# Mutations in a minibinder against 4-carboxymuconolactone decarboxylase

Target, a bacterial 4-carboxymuconolactone decarboxylase: MEQSERLRAAYAMRRAMLGDAYVDSATGDTDEISQQFQDHITAQAWGVWTREGVLSTRDRSLLVMAMTAALGRMEEFRLHAGSAPRTGVSDAEIDELLFQVAAYCGAPAAISARRAVKALRAERDGV

Starting binder, 68 residues: SSSDSDNDARFRALLIIAKPYGEEVVEAVRQRREEVRSSSDGEASEEENDAFFNELQERIQRKQRESQ

Backbone model:
């Protein structure tokens, strides 16, 4: 696959997983260096989702949520938890993931992630 | 031409998304891709094209959840 084809595939996956509105906002700066940065990040972070292999988009979403929670990257955790309907992750699976995070990454990480999940669900449900 | 390449990339992403839901769902995506290719050219606006792919993705995810 040519490099431009790989970049197109990475952007297509990013939009499928995060939604067009988010990606339009994240790529809204039109200057050359901002475009280069977005292309670089997208190729790295989302190109991996286009690999043919045994990990589904559901699997990759759960892994990213666990990794971002463990690293304390709550903005990225929130983004991926919010994208769950697009990646194939259920509410019940996120609830179970929070127990995995608590067991292996510590209670503070799990409590922070749980707060983000509750806030996202409250926004979704209109409360 | 770049629209054709973008659409190909988007269909490839849908095939990846569909894979865990079984071959029937994957084949439905393939059939839809062939229908788009064999119909007339893409005179749809960018917004109409985006809506098409987003609706197809939502149908894949919803249909599979309902059948499970």
């Amino acid at each position: 696959m040519e490099q431009s084809e790989r970049l197109r595939a990475a952007y297509a996956m990013r939009r499928a997983m995060l939604g067009d509105a988010y990606v339009d906002s994240a790529t809204g700066d039109t200057d050359e260096i901002s475009q280069q940065f977005q292309d670089h990040i997208t190729a790295q972070a989302w190109g991996v989702w286009t690999r043919e292999g045994v990990l589904s988009t559901r699997d990759r979403s759960l892994l990213v949520m666990a990794m971002t929670a463990a690293l304390g990257r709550m903005e990225e955790f929130r983004l991926h938890a919010g994208s769950a309907p697009r990646t194939g992750v259920s509410d019940a699976e996120i609830d179970e993931l929070l127990f995995q995070v608590a067991a292996y990454c510590g209670a503070p990480a799990a409590i922070s992630a749980r707060r983000a999940v509750k806030a996202l669900r409250a926004e979704r449900d209109g409360v | 031409s770049s629209s054709d390449s973008d659409n190909d990339a988007r269909f490839r992403a849908l095939l990846i998304i569909a894979k865990p839901y079984g071959e029937e769902v994957v084949e439905a995506v393939r059939q839809r891709r062939e229908e788009v290719r064999s119909s007339s050219d893409g005179e749809a606006s960018e917004e109409e094209n985006d809506a098409f792919f987003n609706e197809l993705q939502e149908r894949i995810q919803r249909k599979q959840r309902e059948s499970q």

The site is largely helical. The binder's first helix lies against target Arg8, Met13, Met17 and Thr50, its third helix reaches target Ala16 and Arg86, and both meet target Asp20.

All structures and effects described here come from computational prediction, not measurement. Each mutant is built on and compared with the reference, the best design so far, which is initially the starting binder.

## Ser5 to Asp and Glu46 to Ser

Predicted affinity after Ser5 to Asp and Glu46 to Ser stands level with that of the reference. In the first helix, Asp5 keeps the serine's packing against target Arg8 and adds a salt bridge to it. Position 46, in the third helix, has no stable contact before or after. The new charge pair brings no evident net benefit, and neither mutation is kept.

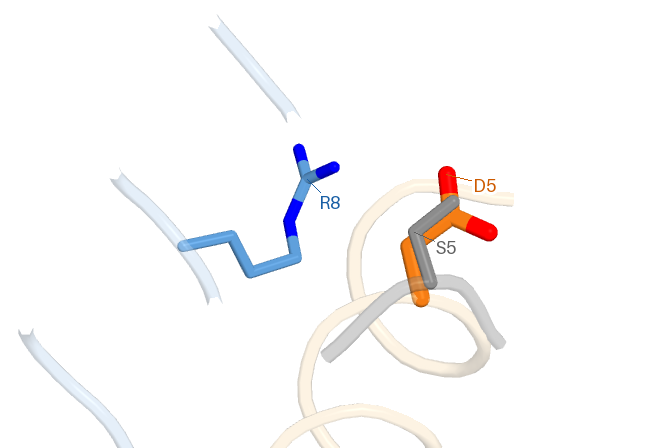
Ser5 to Asp beside target Arg8, with the old side chain in gray, the new in orange and target residues in blue. In every panel, a dashed line is a polar contact in that particular model; the text follows the consensus of the predictions, so the two can differ.

## Asp6 to Arg and Ala13 to Trp

The binder is changed by Asp6 to Arg and Ala13 to Trp, and binding is predicted to be severely impaired. In the reference, Asp6 grazes target Arg8 and Ala13 rests on target Met13. The mutant cannot be placed reliably. Either charge repulsion at position 6 or a bulky ring at position 13 could be responsible.

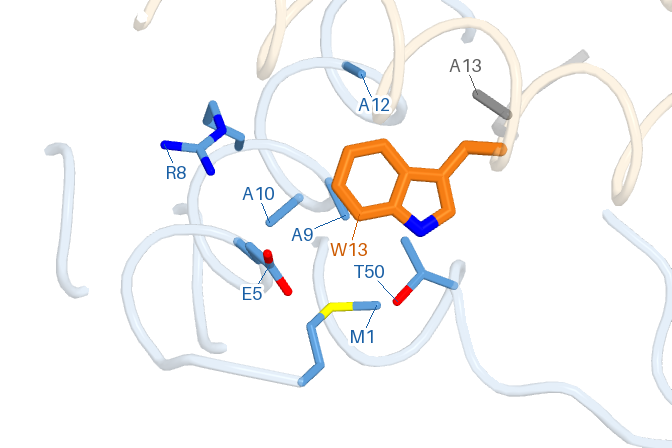
Ala13 to Trp, overlaid on the reference pose near target Ala9, Ala12 and Thr50.

## Arg10 to Thr

The outcome of Arg10 to Thr is a predicted loss of binding. Arg10 extends from the first helix to form a salt bridge with target Asp20. Threonine is short and neutral, so it cannot replace that bond, which may be why the mutant's pose is uncertain.

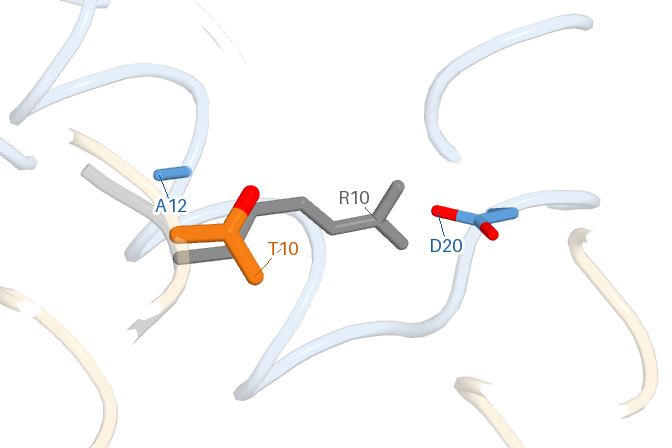
Arg10 to Thr with target Ala12 and Asp20.

## Ala13 to Arg and Gln57 to Met

With Ala13 to Arg and Gln57 to Met, computed affinity falls far below that of the reference, and no dependable pose emerges. Arginine puts a long, charged side chain where a methyl group meets target Met13. Methionine cannot reproduce the hydrogen bonds that Gln57, in the third helix, makes to the backbone of target Ala16 and Arg86. Their separate effects are unknown.

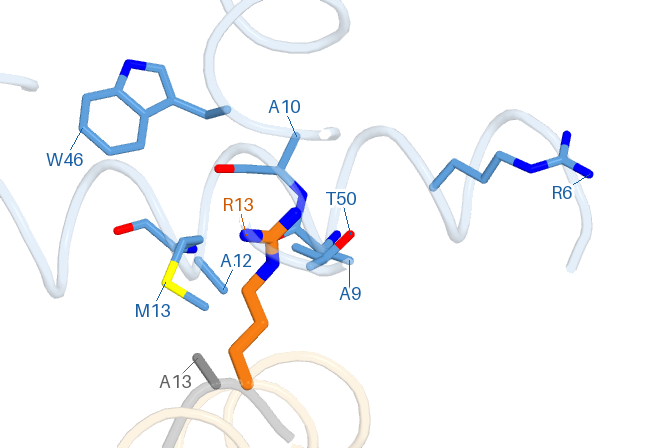
Ala13 to Arg, overlaid on the reference pose near target Ala9, Met13 and Trp46.

## Ser5 to Asp and Asn54 to Glu

The binder takes Ser5 to Asp together with Asn54 to Glu, and predicted binding is impaired. In the reference, Ser5 lies against target Arg8, and Asn54 in the third helix hydrogen-bonds to target Asp20. Glutamate could repel that aspartate, but the mutant has no reliable pose and the loss cannot be assigned to one mutation.

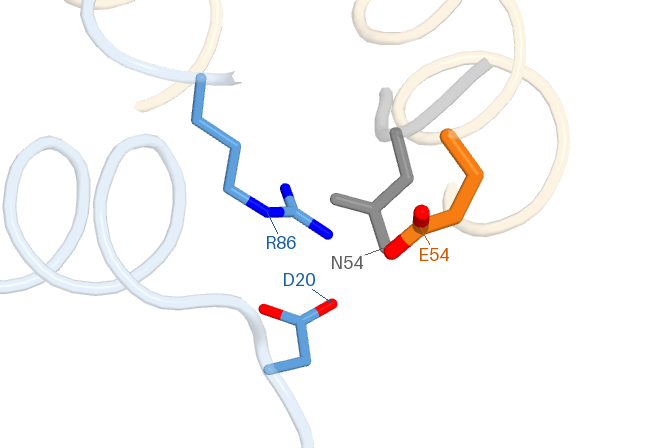
Asn54 to Glu with target Asp20 and Arg86.

## Ser5 to Asp

Ser5 to Asp alone results in a predicted loss of binding. The serine's contact with target Arg8 gives way to an uncertain pose, even though the charges look complementary. The contacts do not explain this. The same mutation is neutral when paired with Glu46 to Ser, which hints that Ser46 compensates. It could also account for the preceding loss without any harm from Glu54.

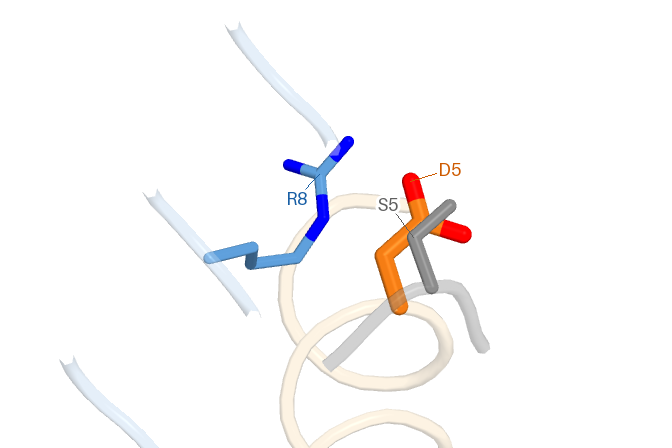
Ser5 to Asp with target Arg8.

## Arg10 to Ile

Modelled affinity after Arg10 to Ile stands far below that of the reference, and the binder's placement is unresolved. Like threonine, isoleucine gives up the salt bridge to target Asp20. Its wholly nonpolar side chain offers the carboxylate no partner at all.

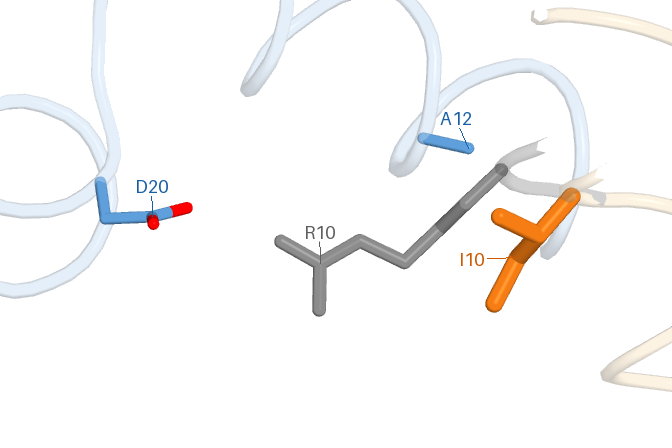
Arg10 to Ile, overlaid on the reference pose with target Ala12 and Asp20.

## Gln61 to Tyr

Changing Gln61 to Tyr is predicted to impair binding. From the third helix, the glutamine hydrogen-bonds to the backbone of target Arg86. The mutant yields no trustworthy pose. A rigid ring probably cannot put its hydroxyl where the flexible glutamine puts its amide.

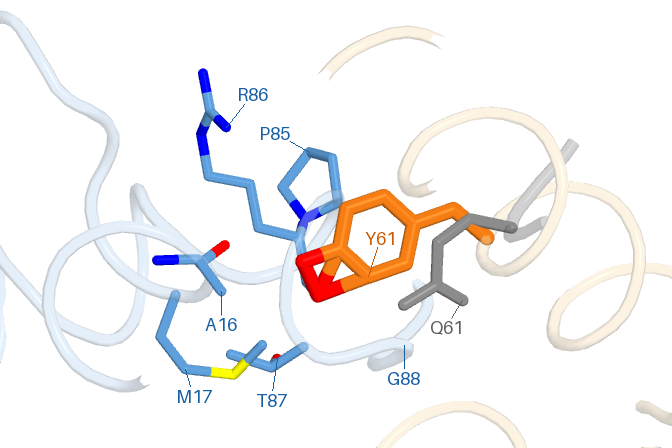
Gln61 to Tyr near target Pro85, Arg86, Thr87 and Gly88.

## Arg12 to Lys and Lys19 to Glu

The outcome of Arg12 to Lys and Lys19 to Glu is a computed loss of binding. Both first-helix positions are peripheral in the reference, with Arg12 brushing target Met1 and Lys19 brushing target Gly53. Such light contacts do not explain the loss or the mutant's uncertain pose. The charge reversal near target Glu52 is a possible cause, but is not tested alone.

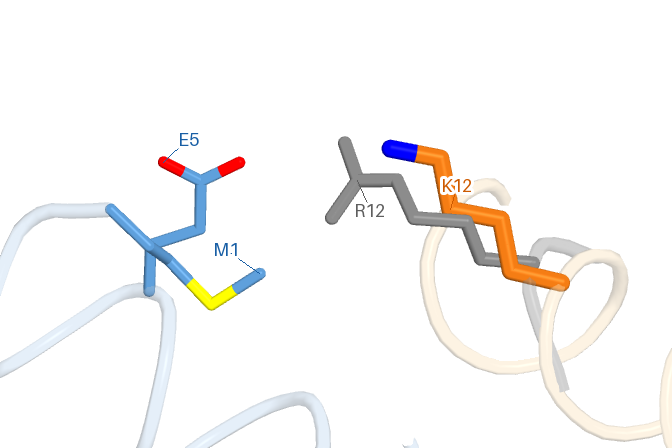
Arg12 to Lys with target Met1 and Glu5.

## Arg10 to Glu

Arg10 to Glu leaves predicted affinity below that of the reference, again without a settled pose. An acid now replaces the partner of target Asp20. All three substitutions here remove the salt bridge, making that the likeliest shared cause. Charge alone does not explain why isoleucine fares worse than glutamate.

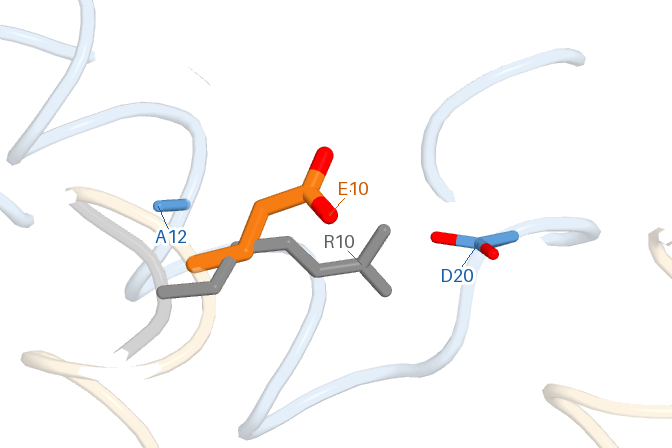
Arg10 to Glu with target Ala12 and Asp20.

## Glu46 to Ser and Gln64 to Arg

The binder is changed by Glu46 to Ser and Gln64 to Arg, and the prediction is enhanced binding. Neither third-helix position has a stable contact in the reference, and Ser46 still has none. Arg64 reaches the backbone of target Gly88 with a hydrogen bond, despite approaching the like charge of target Arg58. That bond may help, as may removing an acid at position 46, but neither mutation is isolated. This mutant becomes the reference.

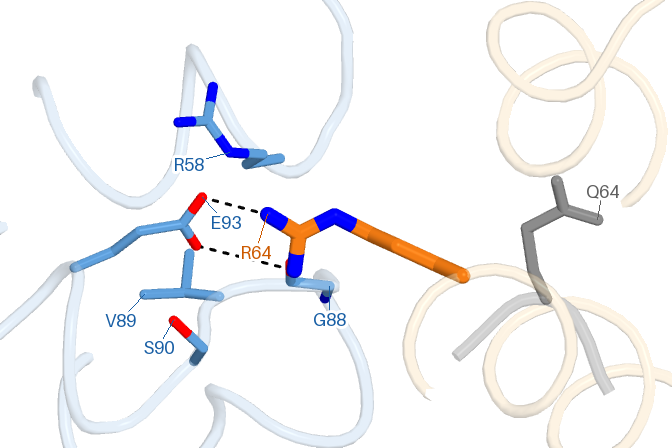
Gln64 to Arg with target Arg58, Gly88 and Glu93.

## Phe53 to Leu

Phe53 to Leu brings a predicted gain in binding. The phenylalanine in the third helix makes no lasting contact, whereas leucine packs against target Arg86, whose side chain has a nonpolar stem.

The pose also shifts. Binder Lys19 gains a salt bridge to target Glu52, and binder Ser46 a hydrogen bond to target Asp20. Binder Asp50 loses its unfavorable approach to that aspartate. In exchange, binder Arg10 nears the like charge of target Arg15, and hydrogen bonds are lost from binder Asn54 to target Asp20 and from binder Gln57 to target Ala16. The smaller side chain seems to let the binder settle differently, and Leu53 is carried forward in the new reference.

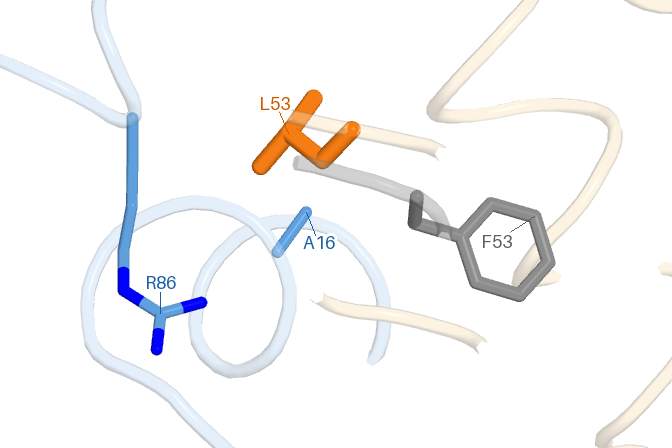
Phe53 to Leu with target Ala16 and Arg86, the old binder overlaid on the new pose.

## Ala13 to Leu

Expected affinity after Ala13 to Leu stands far below that of the reference. The alanine now sits against target Ala12 and Met13, and with leucine no reliable pose is found. This single mutation adds bulk while staying nonpolar, so lack of room is the likely problem. Crowding would also fit the earlier mutants carrying tryptophan or arginine here.

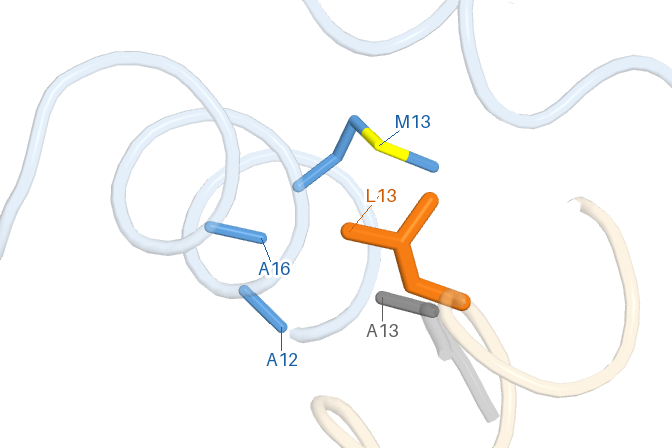
Ala13 to Leu, overlaid on the reference pose with target Ala12, Met13 and Ala16.

## Ala9 to Gly and Ile16 to Leu

The first helix is changed by Ala9 to Gly and Ile16 to Leu, with severe impairment of predicted binding. Ala9 packs on target Arg8, while glycine only grazes target Ala12. Leu16 keeps the isoleucine's contacts with target Met13 and Thr50 but loses target Glu52.

The pose moves, and although binder Ile17 gains packing, the bonds from binder Lys19 to target Glu52 and from binder Ser46 to target Asp20 break. Glycine may loosen the helix, or leucine's different branching may unseat it.

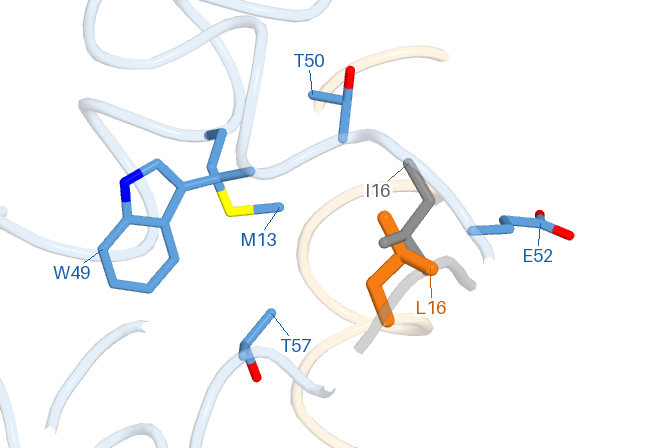
Ile16 to Leu with target Met13, Thr50 and Glu52.

## Gln57 to Tyr

The outcome of Gln57 to Tyr is no real change in predicted binding. A hydrogen bond to the backbone of target Arg86 is traded for packing on target Pro85 and Arg86. Binder Leu14 gains contact with target Ala16, and binder Ile17 moves from target Met17 to Met13 and Thr57. Meanwhile binder Ser46 and Asp50 lose their respective bonds to target Asp20 and Arg86. The exchanges appear to cancel, and Gln57 stays.

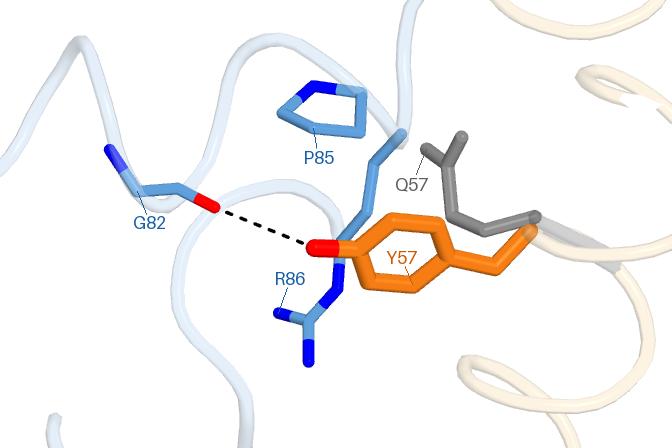
Gln57 to Tyr with target Pro85 and Arg86, the old binder overlaid on the new pose.

## Ile17 to Thr and Gln57 to Leu

After Ile17 to Thr and Gln57 to Leu, modelled affinity is far lower than that of the reference. Ile17 packs on target Met17, but the smaller, polar threonine only skims the surface around it. Leu57 loses the backbone hydrogen bond and finds no lasting contact.

The pose shifts, and target Arg86 also loses its contacts with binder Asp50 and Leu53. New contacts with target Arg15 and Ser56 apparently do not compensate. Since Tyr57 is tolerated without the hydrogen bond, lost packing at either position is a plausible cause.

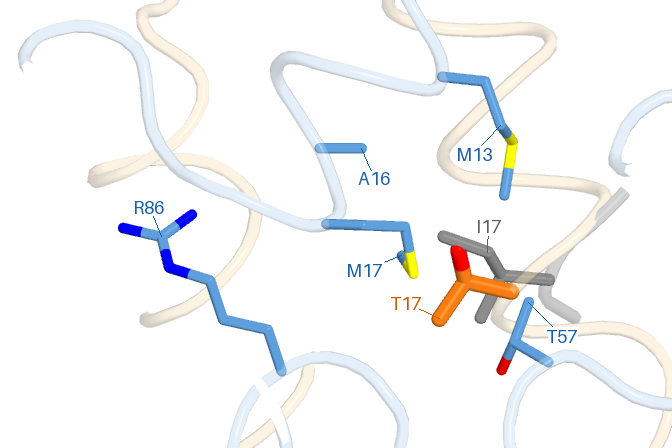
Ile17 to Thr with target Met13, Met17, Thr57 and Arg86.

## Ser46 to Asp and Gln57 to Asn

The binder receives Ser46 to Asp and Gln57 to Asn, and the computed effect on binding is impairment. Ser46 hydrogen-bonds to target Asp20, whereas Asp46 sets a negative charge beside target Asp20 and Asp24. Asn57 exchanges the backbone hydrogen bond for packing on target Pro85 and Arg86, with surrounding changes much like those of Tyr57. That resemblance points toward repulsion at position 46, although Asp46 is not tested alone.

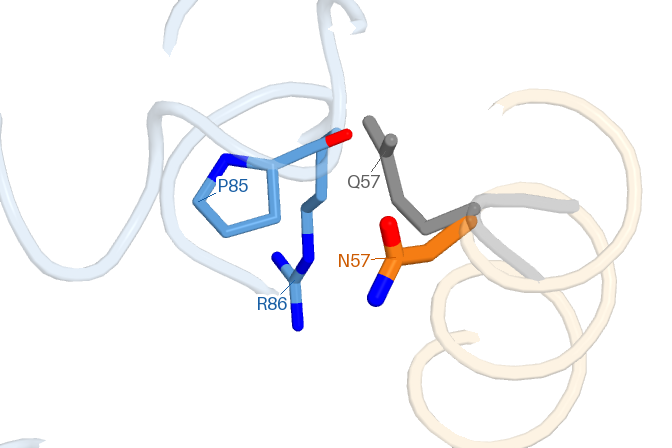
Gln57 to Asn with target Pro85 and Arg86, the old binder overlaid on the new pose.

## Asn54 to Asp

The outcome of Asn54 to Asp is a large predicted gain in binding. Asn54 has had no stable partner since Leu53 shifted the pose. Aspartate, nearly the same shape but charged, forms a salt bridge with target Arg86, taking over from binder Asp50.

Binder Leu14 and Ile17 repack and Ser46 loses its bond to target Asp20, but these changes also occur with Tyr57 without benefit. The new salt bridge is therefore the likelier explanation. The earlier Glu54 is longer, comes with Asp5, and is built on a design where this position faces target Asp20, so it is not a comparable test. Asp54 is kept.

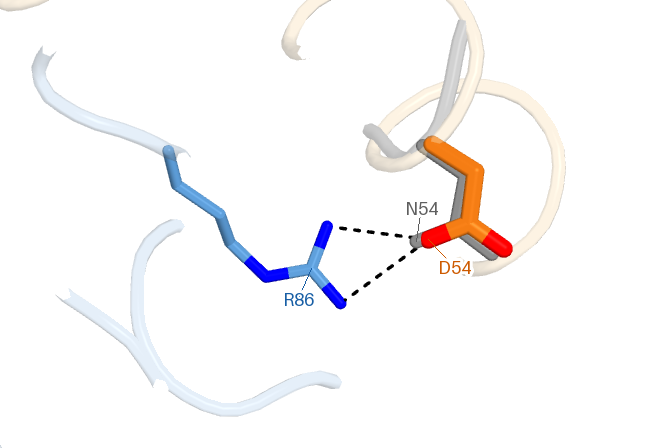
Asn54 to Asp with target Arg86, the old binder overlaid on the new pose.

## The resulting design

The best design overall carries Glu46 to Ser, Phe53 to Leu, Asn54 to Asp and Gln64 to Arg, all in the third helix. Its interface is modelled with confidence, and its predicted binding is far better than that of the starting binder.

Final binder: SSSDSDNDARFRALLIIAKPYGEEVVEAVRQRREEVRSSSDGEASSEENDAFLDELQERIQRKRRESQ

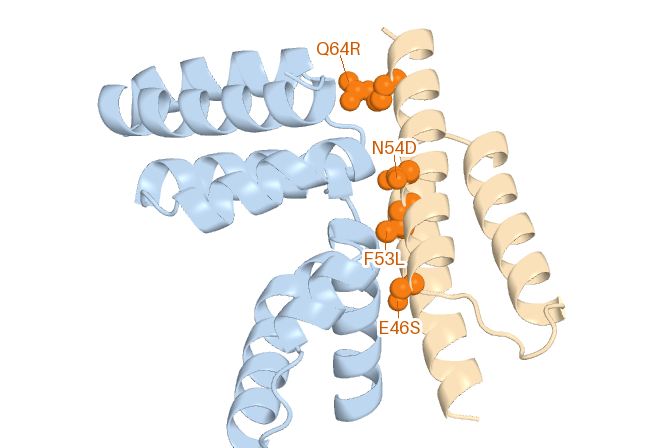
The final complex, with the target in pale blue, the binder in pale orange and the mutated side chains as orange spheres.

## What the predictions favor at this site

Along the binder's first helix, the predictions favor close nonpolar packing flanked by charge pairs. Position 13 should stay as small as alanine against target Ala12 and Met13. Ile16 and Ile17 cover target Met13, Thr50 and Thr57 and are best kept, along with Ala9, though the evidence comes from double mutants. Arg10 is favored opposite target Asp20, and Lys19 pairs with target Glu52.

Along the third helix, the predictions favor surrounding target Arg86 with a leucine at binder position 53 and an aspartate at 54. Position 57 accepts glutamine or tyrosine, while 61 prefers glutamine for hydrogen bonding to the target backbone. In the final model, binder Arg64 reaches target Gly88 and Glu93, and the small, neutral Ser46 hydrogen-bonds to target Asp24.

The predictions argue against bulk at binder position 13, losing the arginine at 10, tyrosine at 61 and probably an acid at 46. They also give no support to aspartate at position 5, however well it appears to match target Arg8.